Nanobody mutations against restriction endonuclease subunit S

A tryptophan set in a proline-rich loop was the most distinctive residue of this site on restriction endonuclease subunit S from Coriobacteriia. Beside it, helices presented a second tryptophan, aliphatic side chains and arginines. All structures and binding outcomes here were computed, not measured.

The target, possibly one domain of the protein: MSSYYEKIGDGDPFCIDDELPFELPDGWAWSRLGSLCEYLHRGKTPKYSDVRKYPVFAQKCNQPTHITLEKVKFADPTSISRYGDECYLRDDDIVVNSTGAGTLGRVGLFHETILGAWPCIVPDSHVTTIRCVNRLFAPYVYRLLKSPVGQWLISSKQTGSTNQKELPATEVARFLVPVPPIKEQRRISTQTEVTLRALGV

The starting nanobody: QVQLVESGGGLVQAGGSLRLSCAASGFTFSPISEAWYRQAPGKEREWVAAILTYGGLTKYADSVKGRFTISRDNAKNTVYLQMNSLKPEDTAVYYCYVLSIYEYWGQGTQVTVSA

Structure prediction before any mutation:
């Protein structure tokens, strides 16, 4: 498949071949990351509390090799109740550090088992949540973003000065990511519409 | 079944050279990228070099730039790491890494650089 098109709303499709970051092997196709997601948003920092009931997923929770909640801060109980259901982290959510000179671009794959007895967790304003429509893709997207290729792509899309670099959620949504084989290779990518088609092998 | 077989490690004096190889087989889908990582005793595994399977774009960790070269022989489905001007701090187990739908790791090959 040699040409890719993007459609924004009801507008005419337009070719995006000039944006493609590199050549893919046969059978792979490009897609916008946002088009694969049902939720892709930066978190919102709650009011903190000494009540150790509702942990907050902060930059420190993303370690280079794993997620840890050992040194978490906790949300005030009244602050956490103001979050919509979609803001709570769920199994197979991907969490990406959006700021931090030494930690920006770190990627974690969230599993609810890490919570132990804690009932829920929300990310703070320095962490972006990526939630795939097809959750079977989440482990793959995590591996891609964590890999040298993904880290190179993340590094190329950072904004701001050397000491205040940021990875906006809008740039994360626009990442062109390789998607495993779909026999029909034409894709139209939009801000509001994604169709993934799996044909037999 | 996917297999990655590393070779070419060994003992070498500082300033010397080694060439690591990683022969890959068994993929259902062509991989996107290959890389080398290394792990010194008591340290976390760290990335060394990466290559895109198609297009040949290469990237290197700052600690090895100018000394190491990653390359690929598409006919042999083999990835190489040419390591020149070796230093004692390059001593580690070196792992081949391949990204496809899944990630795959080799078993590692020991590189020891004596002073």
């Amino acid at each position: 498949m040699s040409s890719y098109y993007e459609k924004i709303g009801d507008g005419d499709p337009f070719c995006i071949d000039d944006e493609l970051p590199f050549e893919l092997p046969d059978g792979w196709a490009w897609s916008r990351l946002g088009s694969l997601c049902e939720y892709l948003h930066r978190g919102k920092t709650p009011k903190y509390s000494d009540v150790r009931k509702y942990p907050v997923f902060a930059q420190k929770c993303n370690q280079p090799t794993h997620i840890t909640l050992e040194k978490v801060k906790f949300a005030d109980p009244t602050s956490i109740s103001r979050y919509g259901d979609e803001c709570y982290l769920r199994d197979d959510d991907i969490v990406v550090n959006s700021t931090g000179a030494g930690t920006l671009g770190r990627v974690g794959l969230f599993h609810e088992t890490i919570l132990g007895a804690w009932p829920c967790i929300v990310p703070d304003s320095h962490v972006t949540t990526i939630r795939c429509v097809n959750r079977l893709f989440a482990p793959y997207v995590y591996r891609l973003l964590k890999s040298p290729v993904g880290q190179w792509l993340i590094s190329s899309k950072q904004t701001g000065s050397t000491n205040q670099k940021e990875l906006p959620a809008t740039e994360v949504a626009r990442f062109l990511v390789p998607v495993p084989p779909i026999k029909e290779q034409r894709r139209i990518s939009t801000q509001t519409e994604v169709t993934l088609r799996a044909l037999g092998v | 079944q996917v297999q990655l077989v590393e070779s070419g490690g060994g003992l070498v004096q500082a300033g010397g050279s080694l060439r690591l190889s990683c022969a890959a087989s068994g993929f259902t889908f062509s991989p996107i990228s290959e890389a080398w990582y290394r792990q010194a005793p008591g340290k976390e595994r760290e990335w060394v070099a990466a290559i895109l399977t198609y297009g040949g774009l290469t990237k290197y960790a700052d600690s090895v730039k100018g000394r190491f070269t990653i390359s690929r022989d598409n006919a042999k489905n083999t990835v190489y790491l040419q390591m020149n001007s070796l230093k004692p701090e390059d001593t580690a187990v070196y792992y081949c890494y391949v990204l496809s739908i899944y990630e795959y790791w080799g078993q590692g090959t020991q590189v020891t650089v004596s002073a």

Residues are numbered sequentially along each chain, not by an antibody scheme. Each round mutated the baseline, meaning the best design up to that point.

In the Y54F variant, predicted recognition of the target was poorer than in the baseline, which was the starting design. Either ring at this CDR2 position packed against target P25. The missing hydroxyl may have suited the acidic neighborhood of target E23 and D26, though the contacts showed no lost bond.

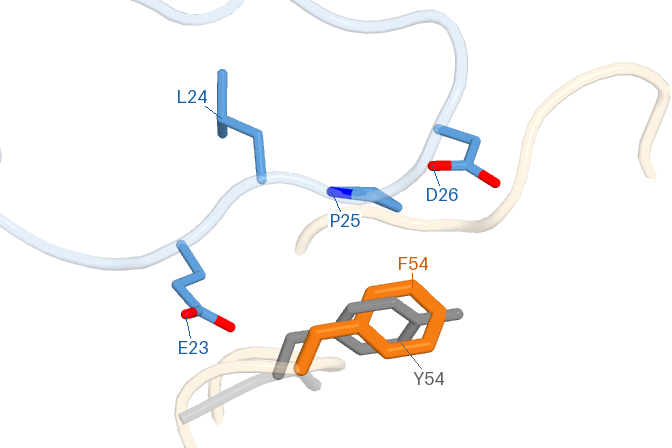
Y54F beside target E23, L24, P25 and D26, with the old side chain gray, the new one orange and target residues blue. These views use one predicted model apiece and draw its polar contacts as dashes; the text follows the consensus of the predictions, so the two can differ.

In terms of predicted binding, Y97R was a large step backward. The CDR3 tyrosine had only grazed target R143 and S147, yet the variant could not be placed with confidence. A positive charge near R143 may have been repelled, or the tyrosine may have supported the nanobody's own structure.

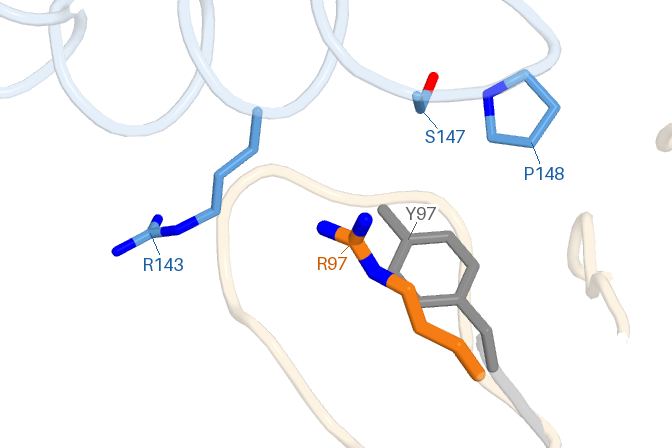
Y97R, laid onto the earlier pose, near target R143, S147 and P148.

Upon K59F, the complex was predicted to form far more readily. The CDR2 lysine had lain against target W152, and phenylalanine kept that partner. An uncharged, hydrophobic side chain probably covered the indole better, with no charge to strip of water. K59F joined the baseline.

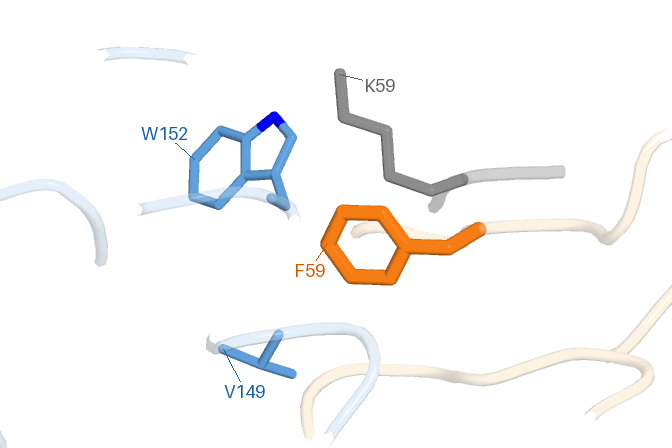
K59F with target V149 and W152.

With S100T, the complex was expected to form about as readily as before. The CDR3 serine had brushed target W28 and Y140, and threonine brushed only Y140. In CDR1, binder T28 and F29 reached target R187, I32 left target F22 and P178, and S30 exchanged a backbone hydrogen bond to target W28 for packing. These shifts apparently canceled, and serine stayed.

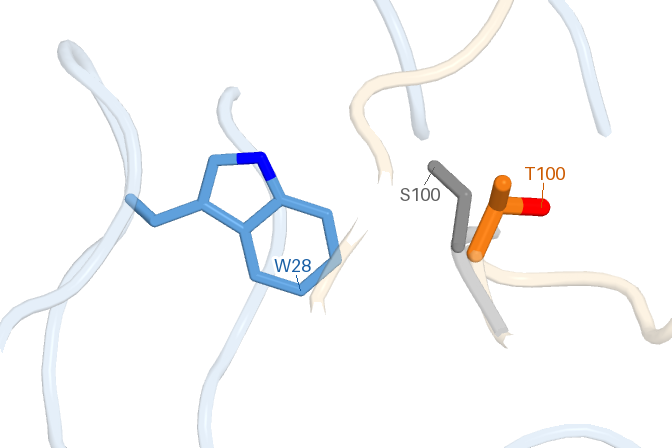
S100T near target W28.

In the F59I variant, modeled recognition was about equal to that of the baseline. Isoleucine retained target W152 and also reached P148, suggesting that this position wanted hydrophobic surface more than an aromatic ring as such. Phenylalanine remained.

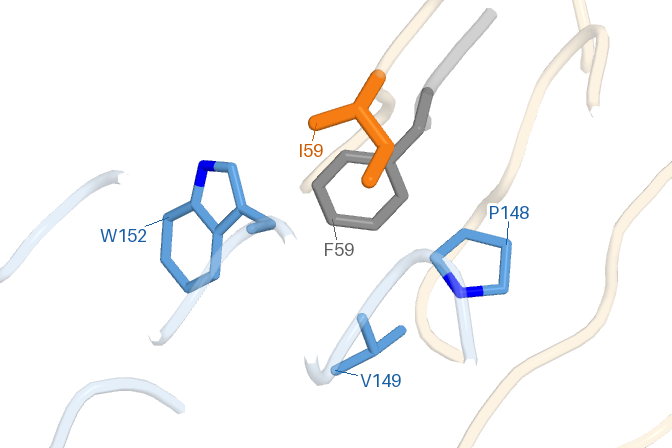
F59I with target P148, V149 and W152.

For predicted binding, L52I was an improvement over the baseline. Both isomers at this CDR2 position packed against target F22 and V149. Framework Y37 gained contact with target P148, while binder S30 lost its backbone hydrogen bond to target W28. Branching nearer the backbone may have seated the nanobody better on this hydrophobic patch. L52I was carried forward.

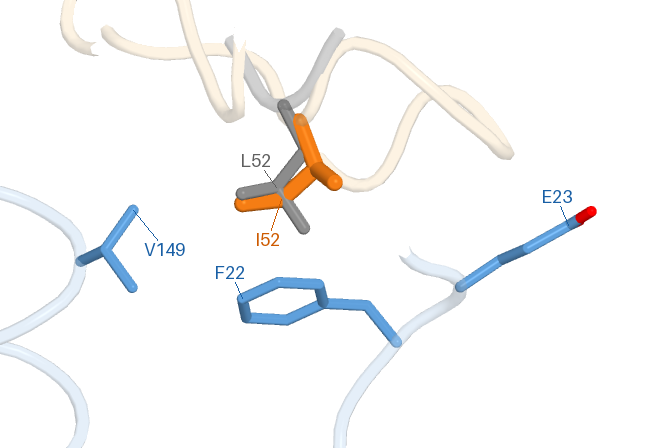
L52I with target F22, E23 and V149.

Upon P31T and I52L together, the complex was predicted to form less readily. Threonine in CDR1, like proline, only skimmed target P25. Leucine still met target F22 and V149, and binder S30 gained packing on target W28. The decline agreed with the earlier preference for isoleucine, although P31T could have contributed. Neither mutation was kept.

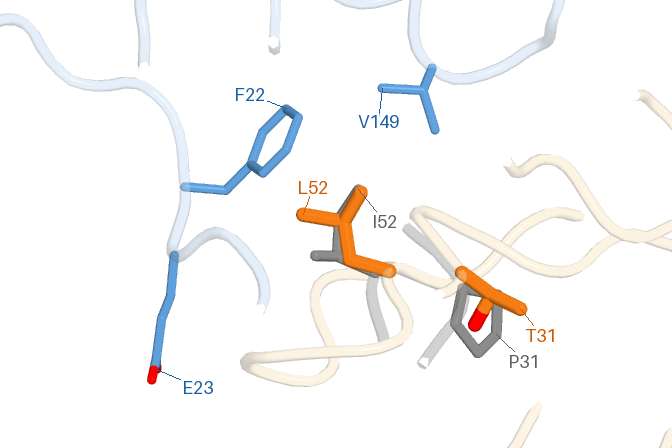
I52L, made together with P31T, near target F22, E23 and V149.

With L99T, the complex was expected to form far less readily. The CDR3 leucine had packed against target R143 and L144, whereas the shorter, polar threonine hardly reached R143 and S147. Binder Y37 also left target P148, though I32 gained target P25. Leucine's nonpolar reach to the helix seemed important, and it stayed.

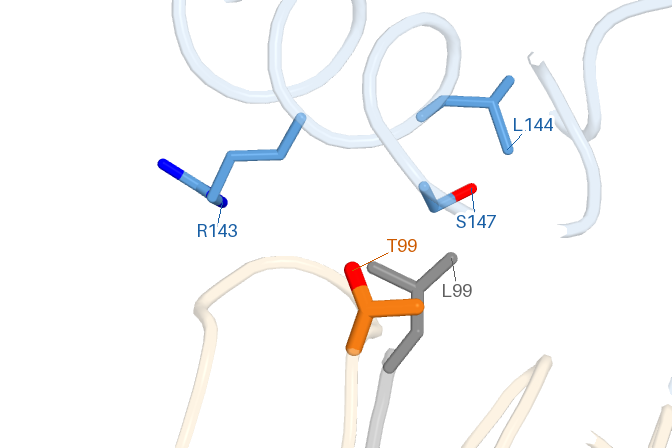
L99T with target R143, L144 and S147.

In the variant combining S30N and Y97V, predicted recognition was poorer than in the baseline. Asparagine rested on target P25 as serine had. Valine gave up the tyrosine's light touch on target R143, S147 and P148, and binder Y37 lost P148. The smaller side chain may have left a gap, but the two mutations were not separated, and both were dropped.

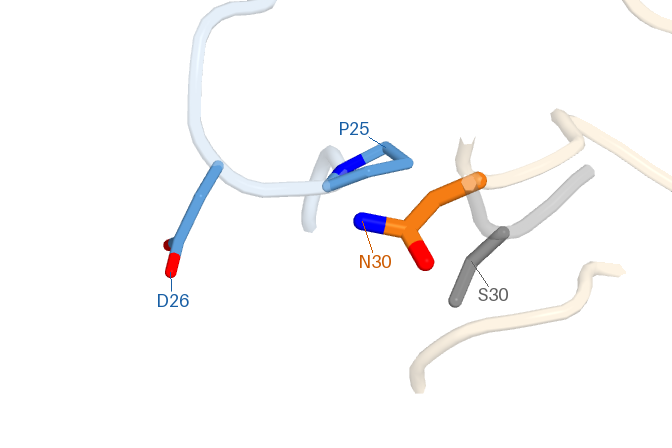
S30N beside target P25 and D26.

In terms of modeled binding, L99R was a major setback. Leucine's packing against target R143 and L144 gave way to an uncertain pose. Arginine would have brought a like charge toward R143, and together with the threonine result this suggested a need for nonpolar bulk here.

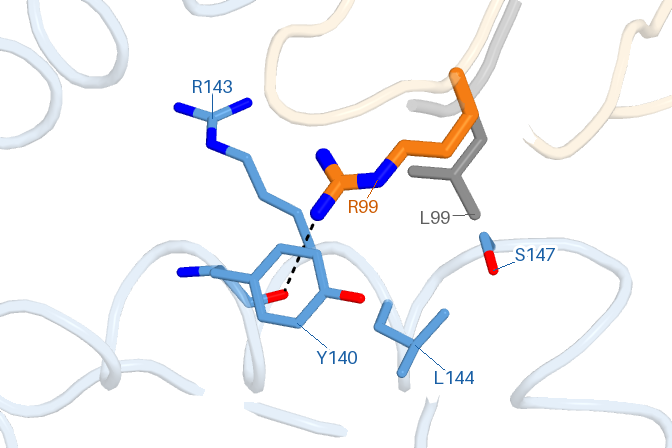
L99R with target Y140, R143, L144 and S147.

Upon Y102F, the complex was predicted to form about as readily as the baseline's. The CDR3 tyrosine had packed against target Q191, and phenylalanine added R187 and I188. The broader contact brought no clear benefit, so tyrosine was retained.

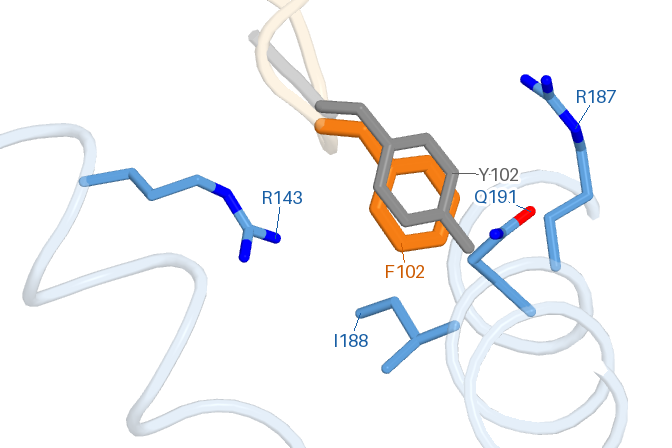
Y102F with target R143, R187, I188 and Q191.

With Y102W, expected complex formation was essentially unchanged. The larger ring kept target Q191 and reached R143. This position appeared to have room for different aromatic side chains without favoring any, and the baseline stood.

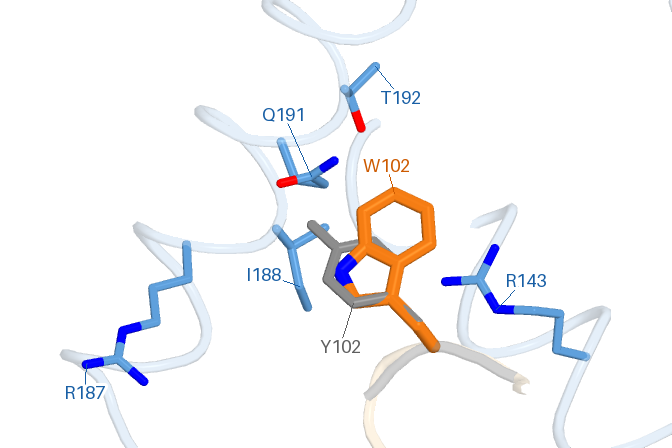
Y102W with target R143, R187, I188, Q191 and T192.

In the L57I variant, computed recognition roughly matched that of the baseline. Both CDR2 side chains lay against target W152. Unlike at binder position 52, the branch point seemed to matter little, and leucine stayed.

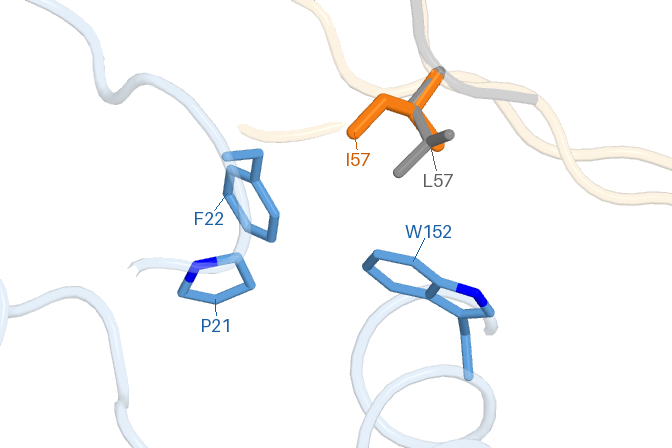
L57I with target P21, F22 and W152.

In terms of predicted binding, P31L with Y54K was an improvement over the baseline. Leucine only skimmed target P25, as proline had. Lysine gave up the tyrosine's packing on P25, kept target E23 and formed a salt bridge with D26. In CDR1, the T28 backbone hydrogen-bonded to target R187, F29 packed against that arginine, and S30 hydrogen-bonded to target W28, while I32 lost target P178.

A positive charge plausibly suited the acidic loop, and removing proline may have let CDR1 settle differently. Neither mutation was tested alone, so the credit belonged to the pair, and both entered the baseline.

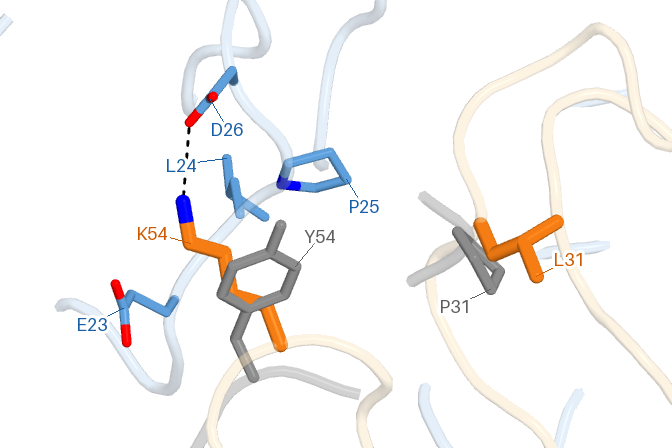
Y54K, made together with P31L, near target E23, L24, P25 and D26.

Upon S30D and L57F, the complex was predicted to form about as readily as before. Aspartate kept most of serine's contacts with target P25, W28 and E184, but lost the side-chain hydrogen bond to E184 and put a like charge beside it. Phenylalanine packed on target W152, which leucine only grazed in this baseline. Binder Y97 gained target P148, and I52 lost V149. Better packing may have offset repulsion, and neither mutation was adopted.

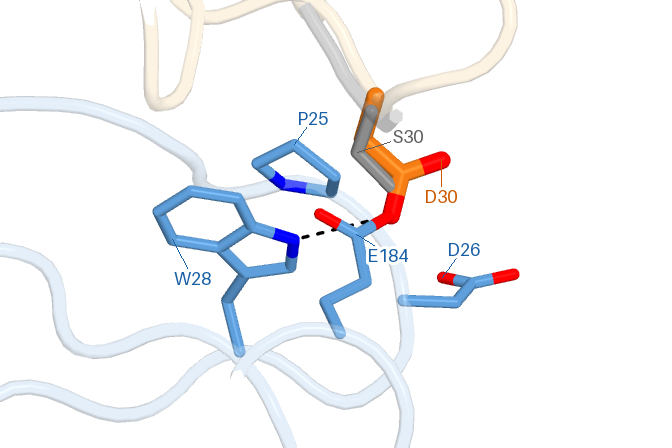
S30D with target P25, D26, W28 and E184.

With Y102F retried on the updated baseline, the complex was again expected to form about as readily. Here tyrosine had hydrogen-bonded to the backbone of target I188 and packed against Q191, while phenylalanine lay on R187 instead. In CDR1, T28, F29 and S30 lost interactions with target R187, E184 and W28, respectively. The contacts did not explain why this cost so little. Tyrosine stayed.

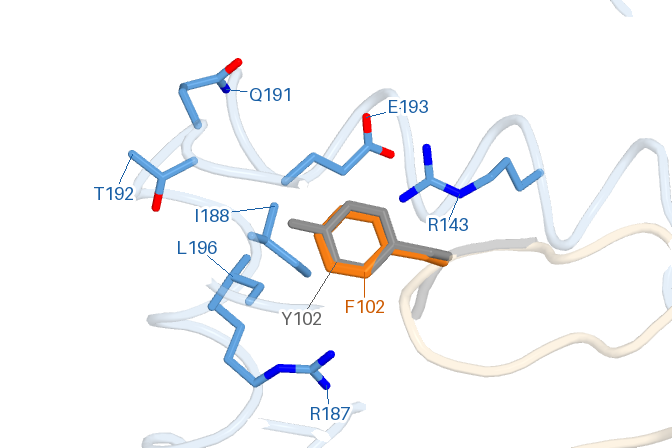
Y102F with target R143, R187, I188, Q191, T192, E193 and L196.

In the variant combining S33D and Y102V, predicted recognition was far poorer than in the baseline. CDR1 S33 had lain at the edge of target V149 and binder Y102 against Q191, but the variant had no reliable pose. A carboxylate beside a hydrophobic patch, the loss of the aromatic ring, or both could have been responsible. Neither mutation was kept.

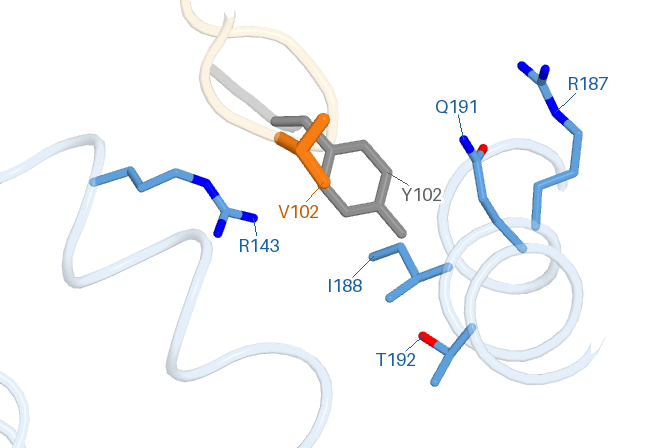
Y102V, laid onto the earlier pose, near target R143, R187, I188, Q191 and T192.

The best design overall carried P31L, L52I, Y54K and K59F. It was predicted to bind far better than the starting nanobody, with a confidently modeled interface.

Its sequence: QVQLVESGGGLVQAGGSLRLSCAASGFTFSLISEAWYRQAPGKEREWVAAIITKGGLTFYADSVKGRFTISRDNAKNTVYLQMNSLKPEDTAVYYCYVLSIYEYWGQGTQVTVSA

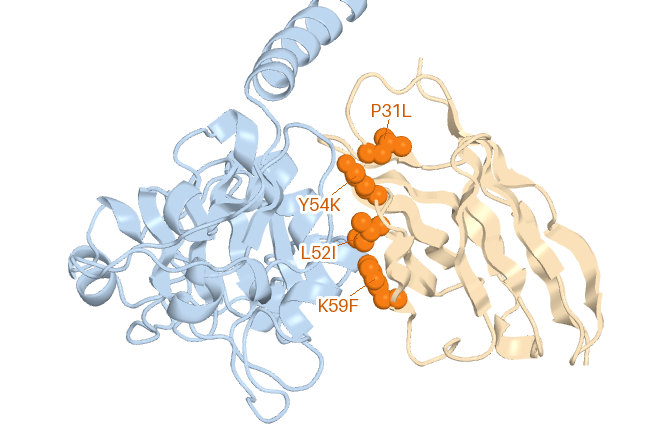
The final complex, with the target pale blue, the binder pale orange and side chains that differ from the start as orange spheres.

The predictions favored a hydrophobic core with polar contacts around it. On the binder, that meant phenylalanine or isoleucine at 59 against target W152, isoleucine at 52 against target F22 and V149, and leucine at 99 against target R143 and L144. Binder I32 and I101 covered target W28, and binder Y37, W47 and A50 surrounded target P148, although none of these was mutated.

At the edge, the predictions favored binder K54 facing target D26, paired with L31, and retaining the tyrosine at 97. Binder position 102 accepted each aromatic residue tried, and 57 tolerated several hydrophobic ones. The mutations to avoid were arginine at 97 or 99, threonine at 99 and phenylalanine at 54, along with the pairs S33D with Y102V, S30N with Y97V, and P31T with I52L.